The starting design is a 74-residue minibinder against a putative nickel-responsive regulator from Verrucomicrobiota. It lays its third strand along a target strand and rests its first helix on the neighbouring sheet. Nothing here was measured: all structures and effects on binding are computed.

Target: MTAAAKKDRLARFSVSLPESLLDELDAMVQSRGYASRSQAVAALARDGLIENAARLGTESVAGTISLVYDHTTKGLQTRLAEIQHRHYLLVVSSMHVHLEHHNYMEVLLVQGKASDLQTLANELTTCRGVRTGKLNLTATTIPPLL

Starting binder: MIKVLRAELDKNGILHLRVRDSKGEIFDIAIKRMDGLTAKEIKRRARTIIQISFKAAYGKVEDVDIDLTEIIVN

Co-folded model of the target and the binder:
């Protein structure tokens, strides 16, 4: 059966958060009608753990990785290309979009195990000079990629 | 409507596309593993990938005009 059979006792822990992040959390508590910070944190944690468990599955999924970066950053485009080459089997396609003020957006279509895609996304988005980056997973393989 | 201005399949099985969206902007797209497919299969796969890429970039989906596009094979 479930957590009730495991005697679901309450536990306490403490966290330190940047003040602005805590303000955002409190605003969400109010706007979503949570009874407390504890209830809100528990809901967020549960949602994150469910997502994490899905990402640890072995099924092949499709997704997109969107990056925004300043293309004038020294060595960045080369490093991004090297990372993509190391993960060649995961990358299906790329699209380059020129934005204003020396910014590029690169959209990668990717396919593989969710854990592999997360690894690729983490490598790309943590490169110094990447302004934003996001991995979006789908439940379906992009036909006809294989 | 997204118009495909050029479609070129290289020796490594990569389809290189240049497309223009409804606002006139130009985009370059590279799609891997397109070797060994018929022209019809290439165009179907390319249409899907183009639409997904634009949705990811702009949150919009446009029709893609690719059925009569000549695919240059190198």

Binder D28, A30 and K32 pair backbone to backbone with target H96, S94 and V92, respectively. The alternating binder residues, F27, I29 and I31, cover target V97, M95 and S93. From the binder helix, S53 and F54 also meet target M95, while I49 and I52 lean on target L109. Each mutant is compared with the parent, meaning the best design so far.

## Mutant 1: A30P, K32P, L68N

This combination is strongly disfavored by the calculation. Binder positions 30 and 32 lose their pairing with target S94 and V92, and binder D28 loses its bond to target H96. Proline has no backbone NH to donate, so the strand substitutions are the likely cause. Binder loop position 68 has no steady target contact either way.

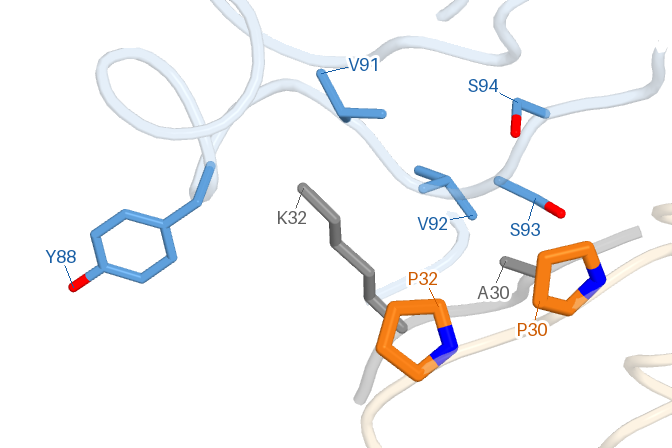
K32P and A30P near target Y88 and V91 to S94, with old side chains gray, new ones orange and target residues blue. Throughout, dashed lines are the polar contacts of just the one model drawn; some don't hold up in repeat predictions, and the text doesn't count them.

## Mutant 2: A30G, I52A, F54N

Predicted affinity is about the same, so the parent stays. Glycine keeps the backbone bond to target S94. Binder A52 still reaches target L109 but not I142, and binder N54 lets go of target M95, suggesting that those two helix contacts are dispensable here.

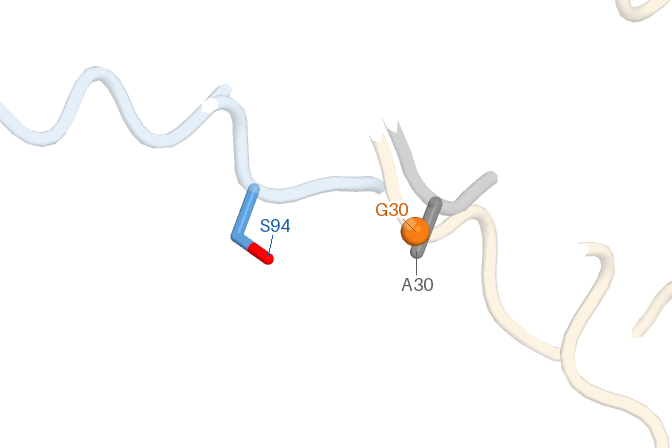
A30G beside target S94.

## Mutant 3: T48L

T48L is expected to be neutral and is not kept. On the binder helix, leucine reaches target P143 where threonine had no steady partner, but touching this loop apparently adds little.

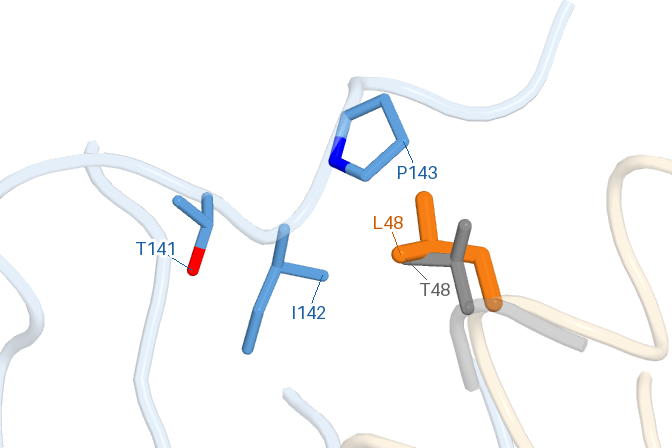
T48L with target T141, I142 and P143.

## Mutant 4: F27H

F27H is predicted to boost binding, and this mutant becomes the parent. Histidine sits against target M95 and V97, as phenylalanine did, and adds a hydrogen bond to the backbone of target H96. The benefit probably comes from a ring that can both pack and satisfy a polar group on the strand edge.

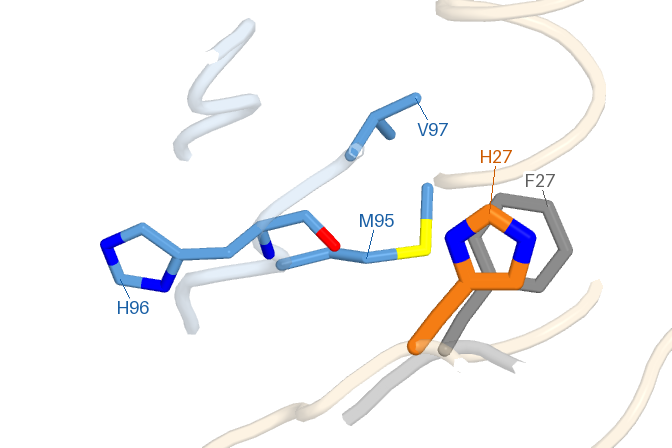
F27H with target M95, H96 and V97.

## Mutant 5: I31R

Predicted affinity is much lower with I31R. Isoleucine rested on target S93; arginine touches both V92 and S93, and binder K32 gains bonds to the backbone of target Y88 and V91. These added contacts do not explain the drop. One possibility is the cost of partly burying a charge beside the paired strands.

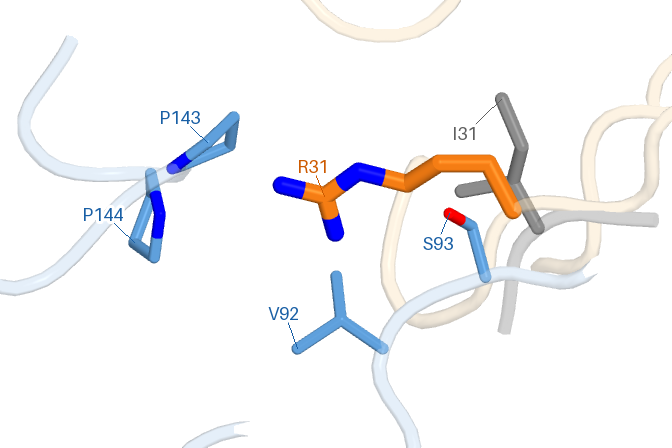
I31R with target V92, S93, P143 and P144.

## Mutant 6: K32M, K55R

Together these are predicted to stabilize the complex, and both are carried forward. Methionine keeps the backbone bond to target V92, while its packing shifts from lysine's partners, target Y88 and V91, to V91 and V92. Binder R45 also gains a bond to the backbone of target L145. Binder helix position 55 stays off the target, which makes K32M the likelier contributor, but the two are not separated.

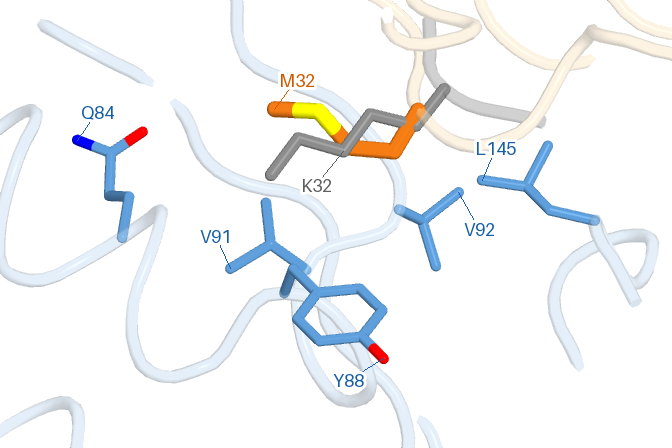
K32M with target Q84, Y88, V91, V92 and L145.

## Mutant 7: D28L, M32K

This pair is expected to hurt and is dropped. Binder position 28 keeps its backbone bond to target H96. The restored lysine bonds to the backbone of target Y88 while binder R33 loses its own bond there, and binder I52 shifts from target L109 to I142. These exchanges offer no clear cause.

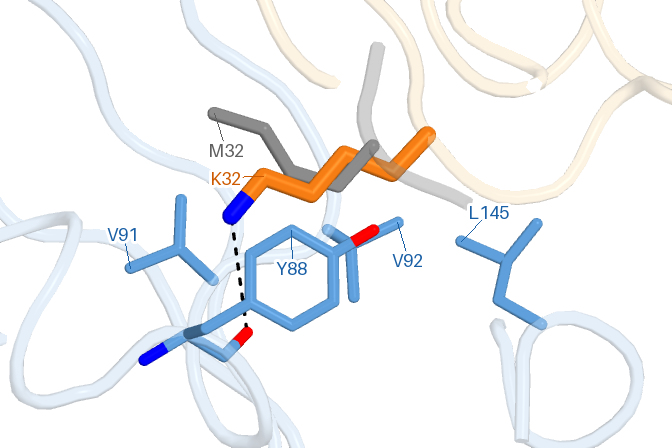
M32K with target Y88, V91, V92 and L145.

## Mutant 8: A30E, R33W, I49E

The calculation heavily disfavors this set and yields no reliable placement, so the new contacts are unknown. In the parent, binder A30 pairs with target S94, loop residue R33 engages target Y88 and L89, and I49 grazes target V92, S93, L109 and L145. A carboxylate in that last, largely nonpolar spot is a plausible problem, though any of the three could contribute.

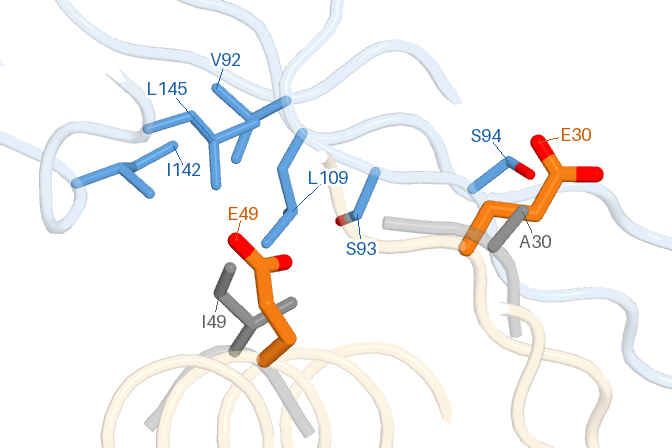
I49E and A30E laid onto the parent's pose, with target V92, S93, S94, L109, I142 and L145.

## Mutant 9: I31L, R33Y

These substitutions are predicted to diminish binding. Leucine only brushes target V92 and S93, where isoleucine sat against S93. Tyrosine keeps the bond to the backbone of target Y88 but loses arginine's contact with L89. Either loosening could matter, and a new contact between binder I52 and target I142 does not make up the difference.

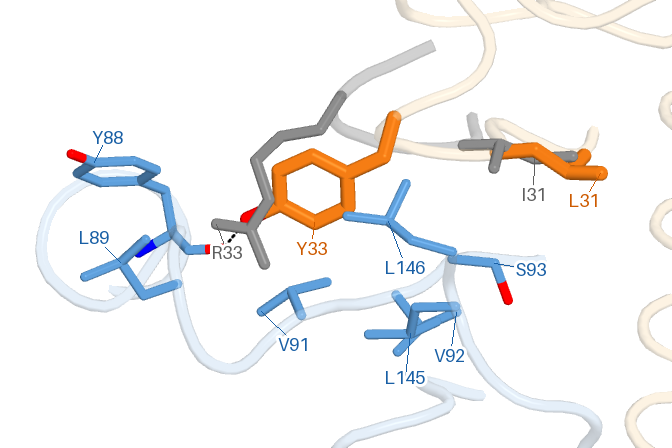
R33Y and I31L with target Y88, L89, V91 to S93, L145 and L146.

## Mutant 10: T48Q, I49F, S53F

This helix variant is predicted to destabilize the complex severely, and its binding geometry is too uncertain to read. In the parent, binder S53 lies against target M95, I49 lightly touches the target, and T48 has no steady partner. Two phenyl rings may be too bulky between helix and sheet, but no substitution is isolated.

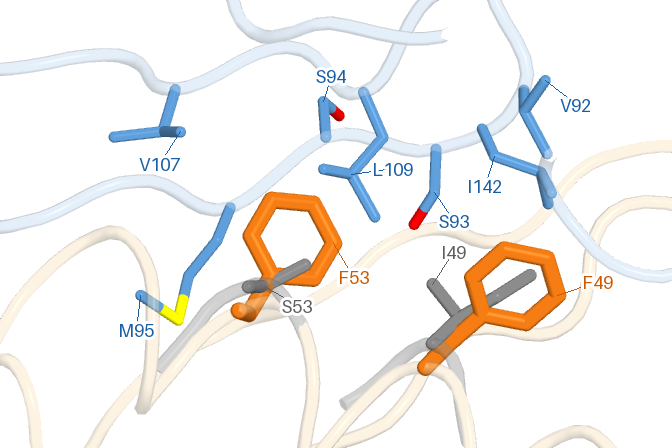
S53F and I49F with target V92 to M95, V107, L109 and I142.

## Mutant 11: M32V

M32V lowers predicted affinity. Valine keeps the pairing and packing with target V92 but no longer reaches V91, and binder R33 loses its bond to target Y88. Although valine generally suits strands, this position seems to need the reach of methionine or lysine.

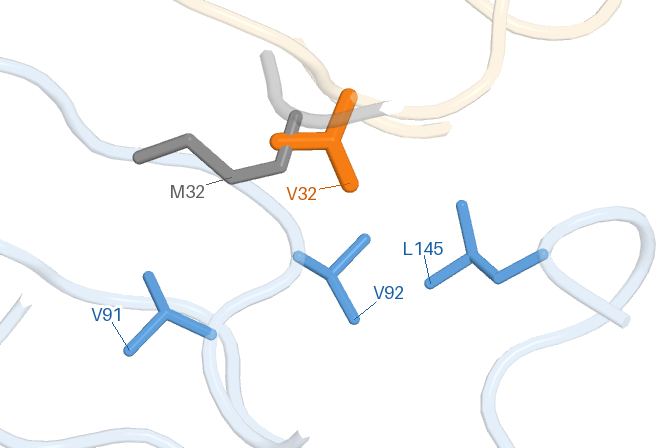
M32V with target V91, V92 and L145.

## Mutant 12: R33E, I49L, I52A

Predicted binding is essentially unchanged, and the parent stays. Glutamate gives up the bond to target Y88 and only skims L89, while alanine has just a light hold on target L109. Leucine settles more closely on target V92 than isoleucine did. Either that offsets the losses, or those contacts matter little.

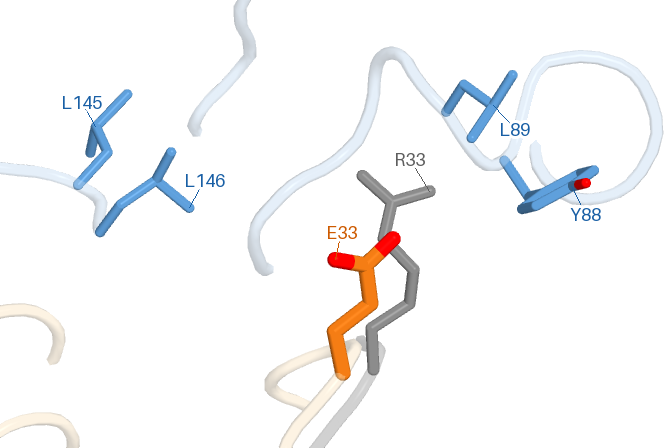
R33E with target Y88, L89, L145 and L146.

## Mutant 13: A30P

On its own, A30P is disfavored by the calculation. Pairing with target S94 gives way to a bond to S93, and the disturbance spreads: binder H27, D28 and I31 lose contacts with target V97, H96 and S93, respectively. Binder A56 gains target V107, apparently too little to compensate. This supports disrupted strand pairing as part of the larger drop in mutant 1.

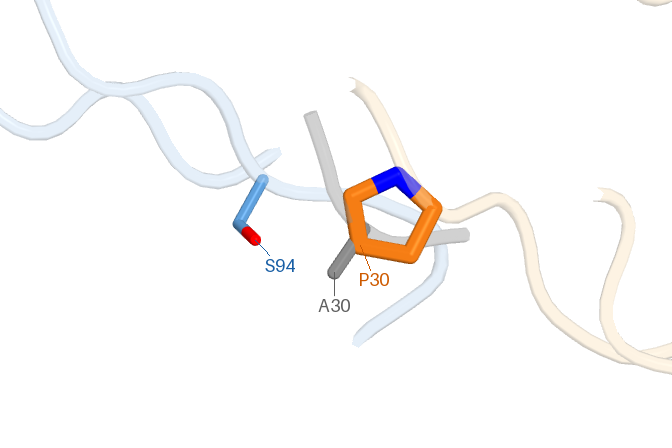
A30P beside target S94.

## Mutant 14: D28E, S53L

The calculation rates this pair level with the parent, so neither is kept. Glutamate preserves the backbone bond to target H96. Leucine holds target M95 and adds V107, while at target S93 binder I31 loses its packing and A30 gains a bond. Binder position 53 evidently has room for more than serine.

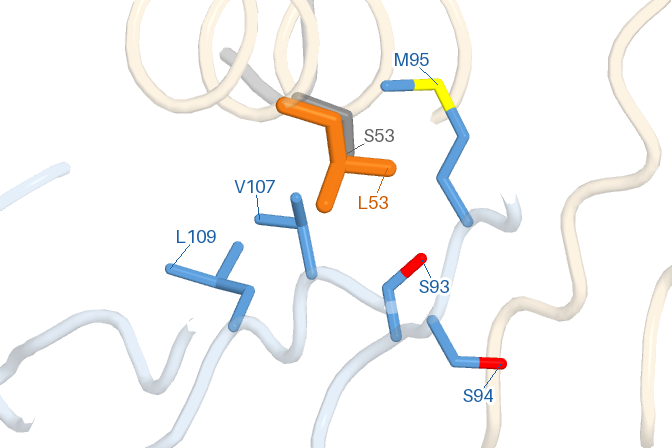
S53L with target S93, S94, M95, V107 and L109.

## Mutant 15: I29F, I31H, R33V

Predicted affinity is far lower, and no dependable bound arrangement emerges. The mutant replaces both strand isoleucines, which covered target M95 and S93, along with the arginine that engaged target Y88 and L89. The result fits the earlier sensitivity of binder position 31, without singling it out.

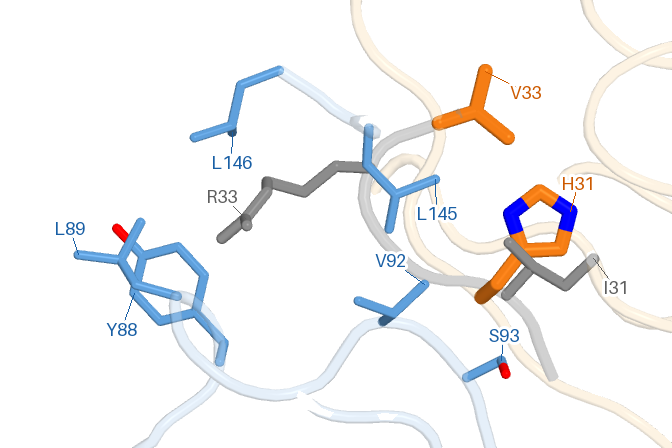
R33V and I31H superimposed on the parent's pose, with target Y88, L89, V92, S93, L145 and L146.

## Mutant 16: E25I, D28L, M32K

This set is expected to help, and all three are kept. At binder strand position 25, isoleucine lightly touches target V97, where glutamate had no steady contact. Binder L28 still pairs with target H96, K32 bonds to the backbone of target Y88 and V91, and A57 gains target M105. Binder H27 and R33 lose their hydrogen bonds to the target.

Mutant 7 had the same parent and lacked only E25I, so that substitution turns a predicted loss into a gain in this background. Removing a charge near nonpolar target V97 may be the reason, since the faint contact alone explains little.

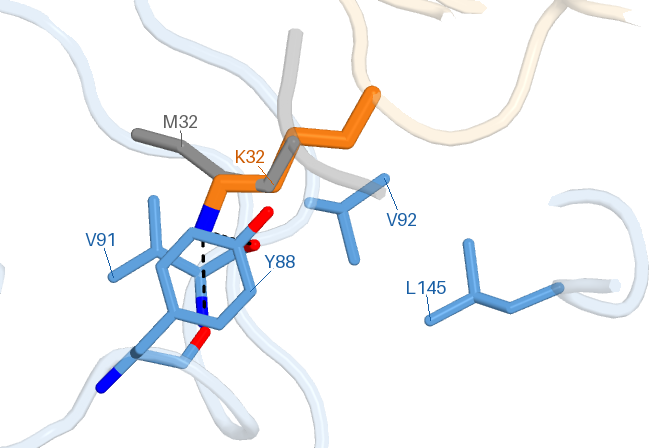
M32K in this combination, with target Y88, V91, V92 and L145.

## What this target wants

The best design is mutant 16, with predicted affinity far higher than the start. It carries E25I, F27H, D28L and K55R, with position 32 back to lysine.

Final binder: MIKVLRAELDKNGILHLRVRDSKGIIHLIAIKRMDGLTAKEIKRRARTIIQISFRAAYGKVEDVDIDLTEIIVN

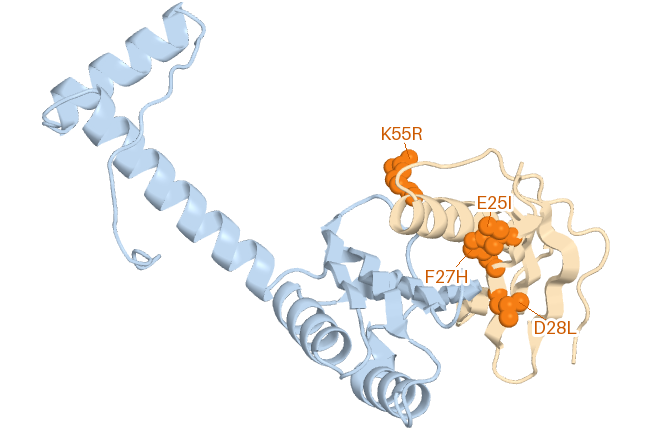
The final complex, with the target pale blue, the binder pale orange and side chains that differ from the start as orange spheres.

The predictions favor an unbroken binder strand whose positions 28, 30 and 32 pair with target H96, S94 and V92. Position 28 keeps its pairing with several side chains, 30 accepts alanine or glycine, and 32 prefers a long residue such as lysine or methionine. On the packing face, they favor keeping isoleucine at 29 and especially 31, and placing it at 25, at least alongside L28 and K32. Histidine is preferred to phenylalanine at 27, although its extra hydrogen bond is absent from the final model.

The binder helix covers target M95, M105 and L109 and is more forgiving, tolerating leucine at 48, 49 or 53 and alanine at 52 in the variants tried. The predictions argue against proline in the pairing strand, arginine at 31 and valine at 32. Less certainly, because the evidence comes from combined substitutions, they also disfavor a charge at 49 and bulky aromatics at 49 and 53.